The starting design was a 113-residue nanobody (VHH) modelled against an OmpA-like domain-containing protein from Rhodocyclales. It sat across a strand of the target and the neighbouring loops, with all three CDRs engaged.

Target sequence: MGPQPDAIIKLNPGSDRLTREMEARLAAIAARAREDARVMLRLESYVPDGGSPSLNLLRAEQSLQLIKKRLVDLEVSPRRIVLAPFGEEYATARDERRYWVEIYLIKPRL

Starting nanobody: QVQLQESGGGLVQAGGSLRLSCAASGNIFELYVLGWYRQAPGKEREFVAAIGRRGRTKYADSVKGRFTISRDNAKNTVYLQMNSLKPEDTAVYYCASVGNGYWGQGTQVTVSS

A model of the two together, with the target as the first chain:
């Protein structure tokens, strides 16, 4: 069992609009990040095993950039956001997960 | 400062093997997905392989079965083991943070026929 994300943001295929629930999740995670300036946000998107690896990584990066933009709009410094277009290493891949962005709040080692 | 340093490139005969190394600063190694890209003269830079923080790997179709990416957490280093090398593998190989814009200086790999 691997570490659990602090939030899961589910994207709508073909749209850059988030549901009210996902916007609320982003606002909550942004508030937690603002409470501790040492926290980094690692955004992971799920990359499926099939198809073109290069195209899959590009699409994953695009999803991560969307969520990064929303977090920056919510006053999270871009310097604190790390994109990982290469997602969950412990879970079985499923097609719907390609539309998920997982957010981990991480304190870097001192 | 983000630091990615490649080493291990060189000249090798077709069918041979070479191992590339990428030393990363500690925060980069723990936070980012690291991987290898390559660029041959006159061609666009292309994805070769990537490895996630927990060891999941992805490979371009052109290198599957011949190249192996791995990581050594104690040394903050990512490796690319290249076997059964072909002249078309000739390129500058770059270590990079996948999707975050940090690149090493590159190391030349030349495969003679």

All structures and outcomes here were computed, so experiments might show something different. Residues are numbered sequentially along each chain, not by an antibody scheme.

In CDR1, Leu31 lay against target Val82 and Ile106, Tyr32 against Val82, and Val33 against Ala84 and Phe86. CDR2 supplied positive charge: Arg54 formed a salt bridge with target Glu89, and Arg56 and Lys58 both paired with target Asp49, while Arg53 sat close to the like-charged target Arg42. Framework Phe47 rested on Leu57 in a target helix, and Asn100 in CDR3 hydrogen-bonded to the backbone of target Leu83. Each variant was made from, and compared with, the best design so far, called the working design.

V33A, in CDR1, was predicted to be damaging. Valine had covered target Ala84 and Phe86, and with alanine the nanobody could not be placed reliably. Removing two methyl groups probably left this hydrophobic patch underfilled. Val33 stayed.

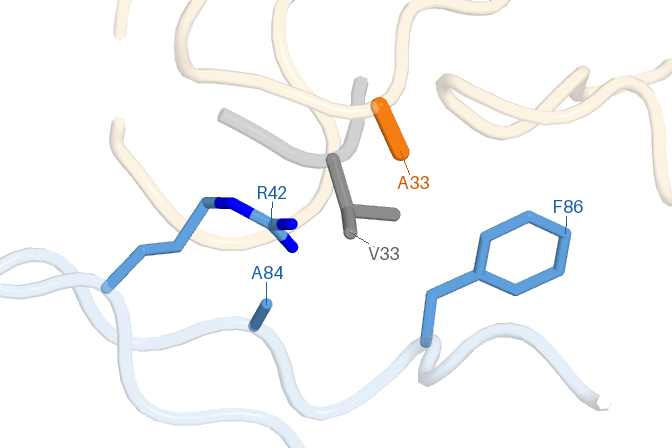
V33A is shown with target Arg42, Ala84 and Phe86, with the old side chain in gray, the new one in orange and target residues in blue. The close-ups each come from a single predicted structure, whose polar contacts are dashed; the discussion ignores those that don't recur across predictions.

The CDR2 substitution A50S was also predicted to be damaging and was dropped. Serine, like alanine, only grazed target Phe86. New hydrogen bonds from binder Glu30 to the target Arg109 backbone and from the binder Arg53 backbone to target Glu88 did not explain the decline. A hydroxyl may have been poorly suited to the space beside an aromatic ring.

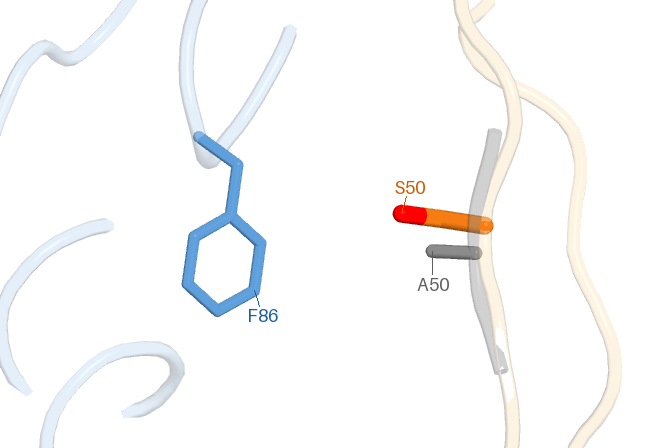
A50S is shown beside target Phe86.

For G99D, in CDR3, the prediction was severely damaging. Glycine had made glancing contact with target Glu61, Gln65 and Leu83, and the variant had no dependable bound arrangement. Aspartate may have crowded the site, repelled target Glu61 or restricted a backbone shape that glycine allowed. Gly99 was retained.

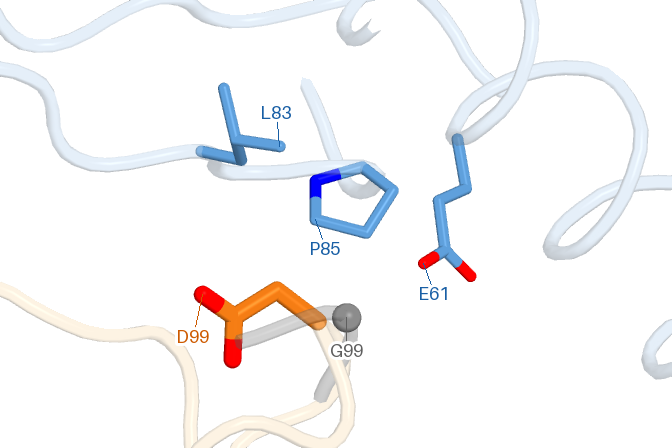
G99D is laid onto the earlier design's pose, near target Glu61, Leu83 and Pro85.

G52A, in CDR2, was predicted to be tolerated, with essentially no net change. The added methyl turned a marginal contact with target Phe86 into proper packing. Binder Val33 also reached target Pro85 and the binder Arg53 backbone bonded to target Glu88, but binder Arg54 lost its salt bridge to target Glu89. These changes may have cancelled out, and the substitution was not carried forward.

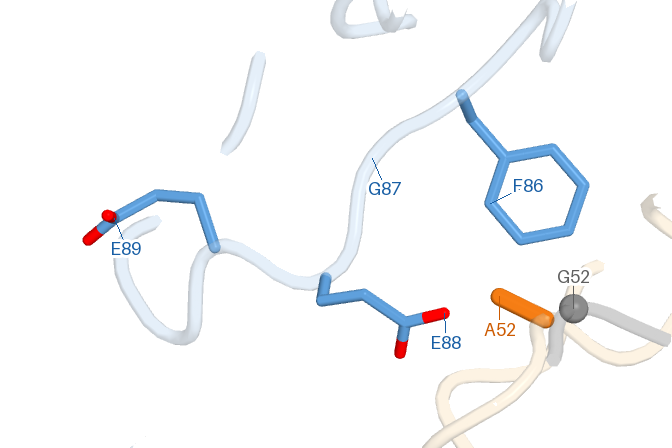
G52A is shown with target Phe86, Gly87, Glu88 and Glu89.

Y32F, in CDR1, was predicted to be advantageous and became the working design. Phenylalanine lay on target Val82 as tyrosine had. Binder Val33 gained contact with target Pro85, while the bridge from binder Arg54 to target Glu89 was lost. The ring seemed sufficient for this nonpolar contact, and removing the hydroxyl may have let the loop settle more closely.

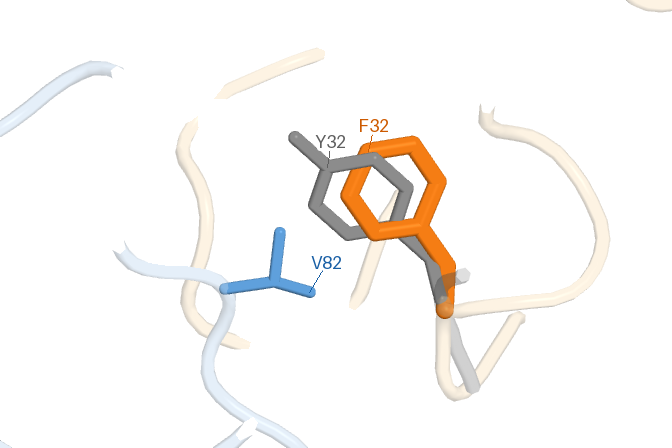
Y32F is shown beside target Val82.

The CDR3 substitution N100I came out as severely damaging in the prediction. Asparagine had both rested against target Leu83 and hydrogen-bonded to its backbone, whereas the variant could not be positioned with confidence. An isoleucine side chain cannot make that bond, and its branched bulk probably fitted poorly against the strand. Asn100 stayed.

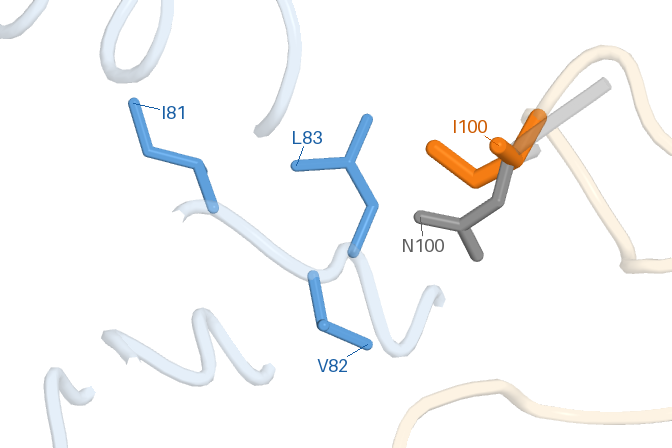
N100I is laid onto the earlier design's pose, alongside target Ile81, Val82 and Leu83.

V33I was predicted to be tolerated, leaving the design about level. Valine had by now been touching target Ala84, Pro85 and Phe86. Isoleucine held Ala84 and Phe86 but not Pro85, and binder Leu31 came away from target Ile106. The site apparently accepted a slightly larger side chain with valine's branching but gained nothing from it, so valine remained.

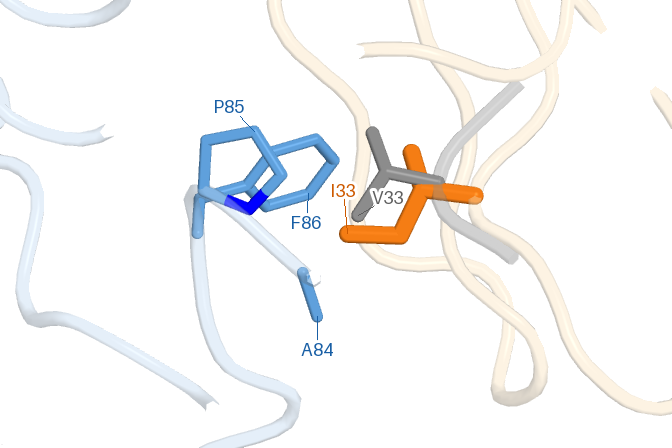
V33I is shown with target Ala84, Pro85 and Phe86.

With A50V, the predicted effect was strongly advantageous. In the working design alanine lay against target Phe86 alone, whereas valine spanned both Phe86 and the helix residue Leu57. Elsewhere, binder Phe47 reached target Pro53, binder Leu31 reached target Arg42, and binder Asn27 bonded to the target Arg109 backbone. Valine probably filled a hydrophobic gap between loop and helix, a reading consistent with the poor result for polar serine. The working design became Y32F/A50V.

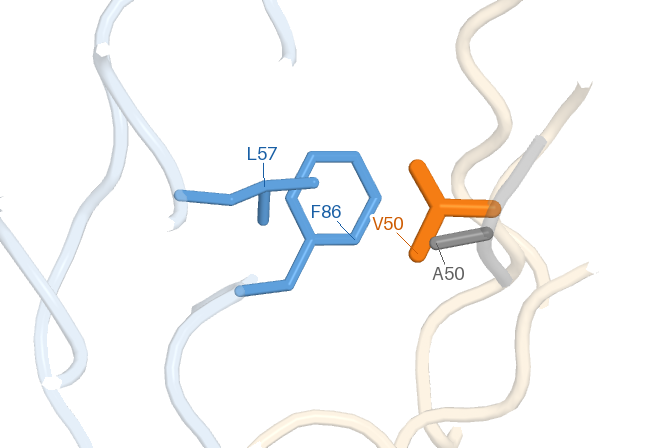
A50V is shown with target Leu57 and Phe86.

L31P, in CDR1, was predicted to be damaging and was set aside. Proline kept leucine's contacts with target Val82 and Ile106 but lost the one with Arg42. Target Arg109 also lost its hydrogen bond with binder Asn27 and its salt bridge with binder Glu30. Proline's shorter reach and constrained backbone may have shifted this whole stretch of CDR1.

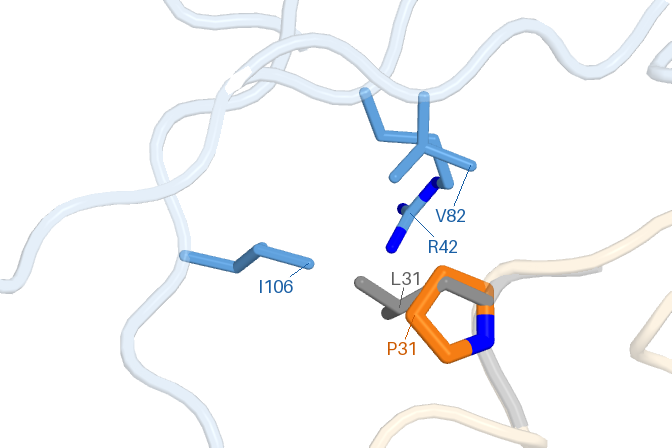
L31P is shown among target Arg42, Val82 and Ile106.

N100D was predicted to be severely damaging. Aspartate still touched target Leu83 and a hydrogen bond to that backbone remained, so the local contacts did not explain the size of the drop. Binder Lys58 gained packing with target Asp49, but binder Ile28, Val33 and Arg56 lost theirs with target Met40, Pro85 and Glu88, respectively. A negative charge near backbone carbonyls may have been costly where a neutral amide fitted. The substitution was rejected.

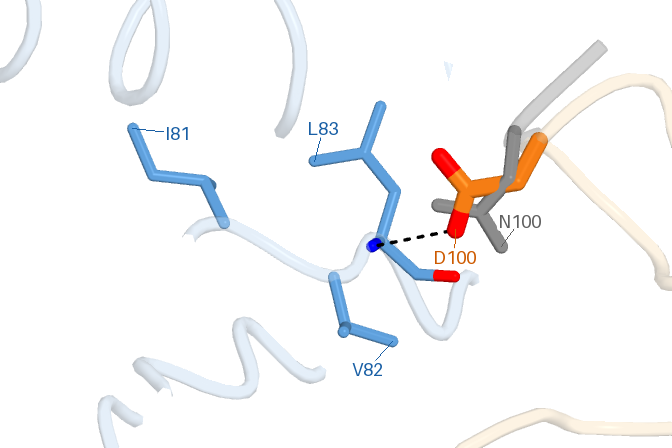
N100D is shown alongside target Ile81, Val82 and Leu83.

The prediction for L34M, in CDR1, was advantageous. Neither leucine nor methionine made lasting contact with the target, so the contacts offered no explanation. One possibility was that methionine packed differently within the nanobody and better supported the adjacent binding residues. It was carried forward, giving Y32F/L34M/A50V.

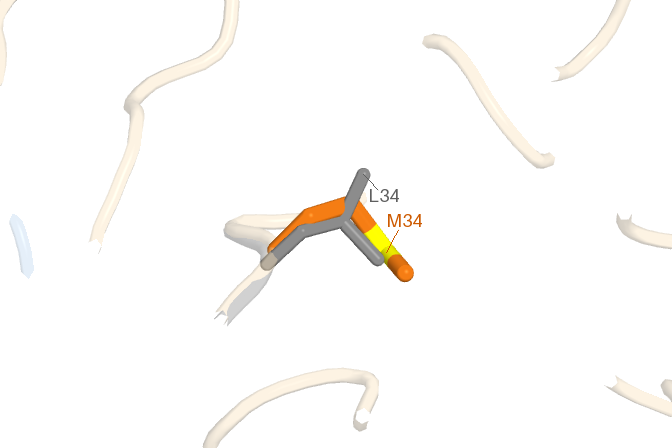
L34M is shown with no target residue close enough to be drawn.

N100S was predicted to be damaging, and asparagine again stayed. Serine preserved the hydrogen bond to the target Leu83 backbone but no longer packed against that residue, and binder Val98 lost contact with target Pro85. The penalty was milder than for isoleucine or aspartate, suggesting that a neutral hydrogen-bonding group met part of the need and asparagine's size supplied the rest.

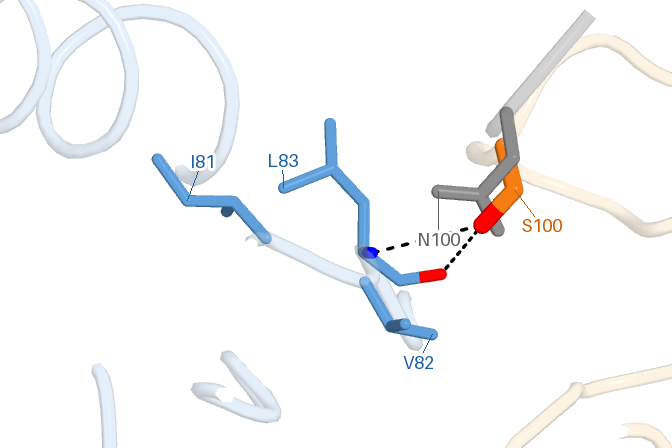
N100S is shown with target Ile81, Val82 and Leu83.

Reversing a CDR2 charge with R56E had a damaging predicted effect. Arginine had formed a salt bridge with target Asp49, hydrogen-bonded to the backbones of Val47 and Gly87, and lain against Phe86 and Glu88, with its own backbone also bonding to Glu88. Glutamate kept only the Phe86 contact. Binder Leu31 also left target Met40, and binder Lys58 lost its bond to the target Asp49 backbone. A shorter, negative side chain was probably a poor match for these acidic loops, and Arg56 was kept.

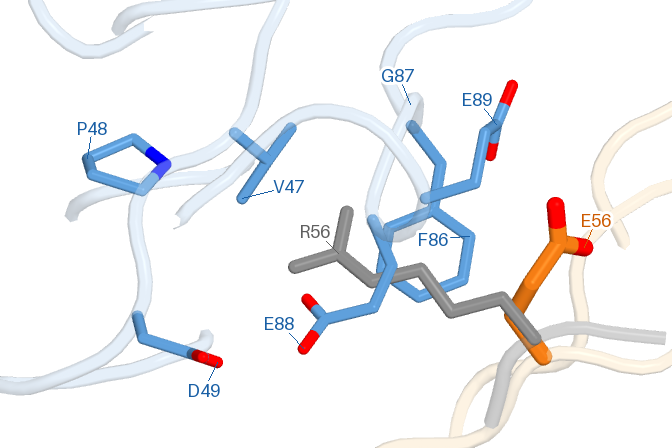
R56E is shown with target Val47, Pro48, Asp49 and Phe86 through Glu89.

V33L was predicted to be damaging and was not adopted. Leucine touched target Ala84, Pro85 and Phe86 just as valine had, but binder Val50 lost target Leu57 and binder Val98 lost target Pro85. The longer side chain, branching farther from the backbone, may have held its neighbours away from the surface.

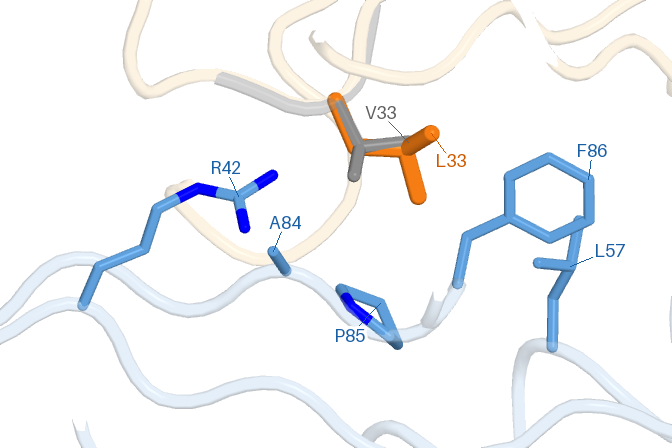
V33L is shown with target Arg42, Leu57, Ala84, Pro85 and Phe86.

The reversion V50A was damaging in the prediction, so valine stayed. Alanine gave up target Phe86 and only brushed Leu57, and binder Val33 lost target Pro85. Binder Lys58 rearranged, trading its contact with target Pro53 and its bond to the Asp49 backbone for contact with Val47 and a salt bridge to Asp49. This supported the inference that position 50 needed more nonpolar bulk than alanine offered.

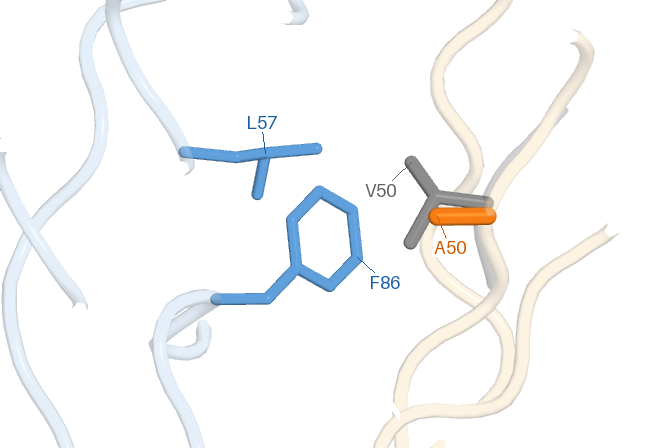
V50A is shown beside target Leu57 and Phe86.

V33M was predicted to be severely damaging and was discarded. Methionine retained the contacts with target Ala84, Pro85 and Phe86. However, binder Leu31 lost target Arg42, binder Arg56 lost its bond to the target Gly87 backbone, and binder Lys58 lost target Pro53. Taken with the alanine, isoleucine and leucine variants, this suggested that hydrophobicity alone was insufficient and that the site preferred a compact side chain branched at the beta carbon.

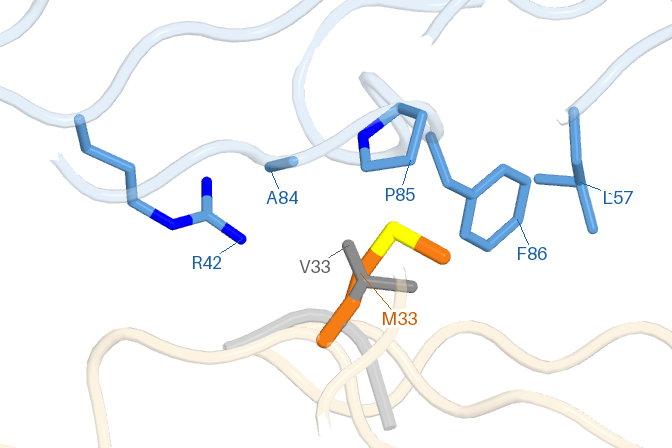
V33M is shown among target Arg42, Leu57, Ala84, Pro85 and Phe86.

Y59R, in CDR2, was predicted to be tolerated, with no appreciable change. Tyrosine and arginine each only skimmed target Pro53, so the position was probably too peripheral for this change in chemistry to matter. Tyr59 remained.

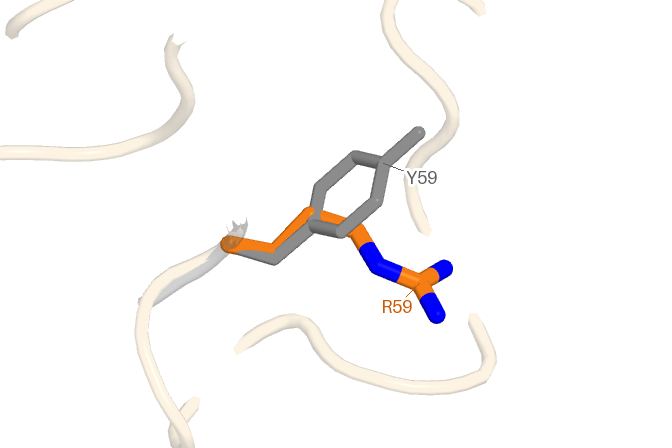
Y59R is shown with no target residue near enough to be drawn.

The best design overall was Y32F/L34M/A50V, which was predicted to be far better than the start and had a confidently modelled interface.

Final nanobody: QVQLQESGGGLVQAGGSLRLSCAASGNIFELFVMGWYRQAPGKEREFVAVIGRRGRTKYADSVKGRFTISRDNAKNTVYLQMNSLKPEDTAVYYCASVGNGYWGQGTQVTVSS

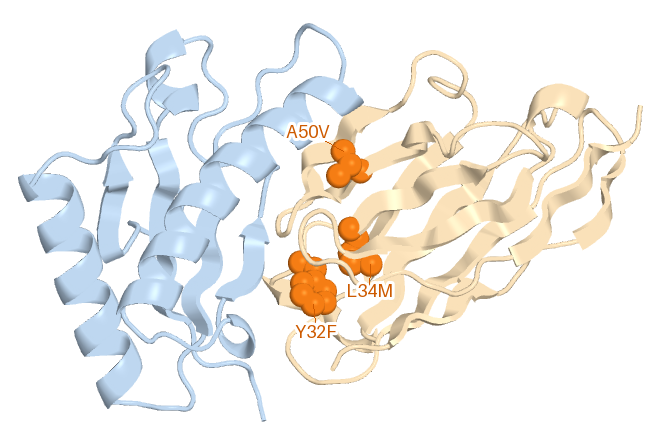
The whole final complex is shown with the target in pale blue, the binder in pale orange and the side chains that differ from the start as orange spheres.

The predictions favored a closely fitted hydrophobic centre over target Val82, Ala84, Pro85, Phe86 and Leu57. On the binder, that meant phenylalanine over tyrosine at 32, valine at 33 with isoleucine tolerated, and valine at 50 to span loop and helix. Leu31 extended this surface toward target Met40, Arg42 and Ile106, and methionine was preferred at 34 despite making no steady target contact.

Around that centre, they favored the neutral amide of binder Asn100 against the target Leu83 backbone, and the long, positive side chain of binder Arg56 among the acidic loops bearing target Asp49 and Glu88. Binder Arg54 and Lys58 engaged the same loops, and Asn27 and Glu30 held target Arg109, though none of these binder positions was varied. The binder changes that the predictions disfavored were proline at 31, alanine, leucine or methionine at 33, a small or polar residue at 50, any tested replacement of Asn100, and negative charge at 56, 99 or 100.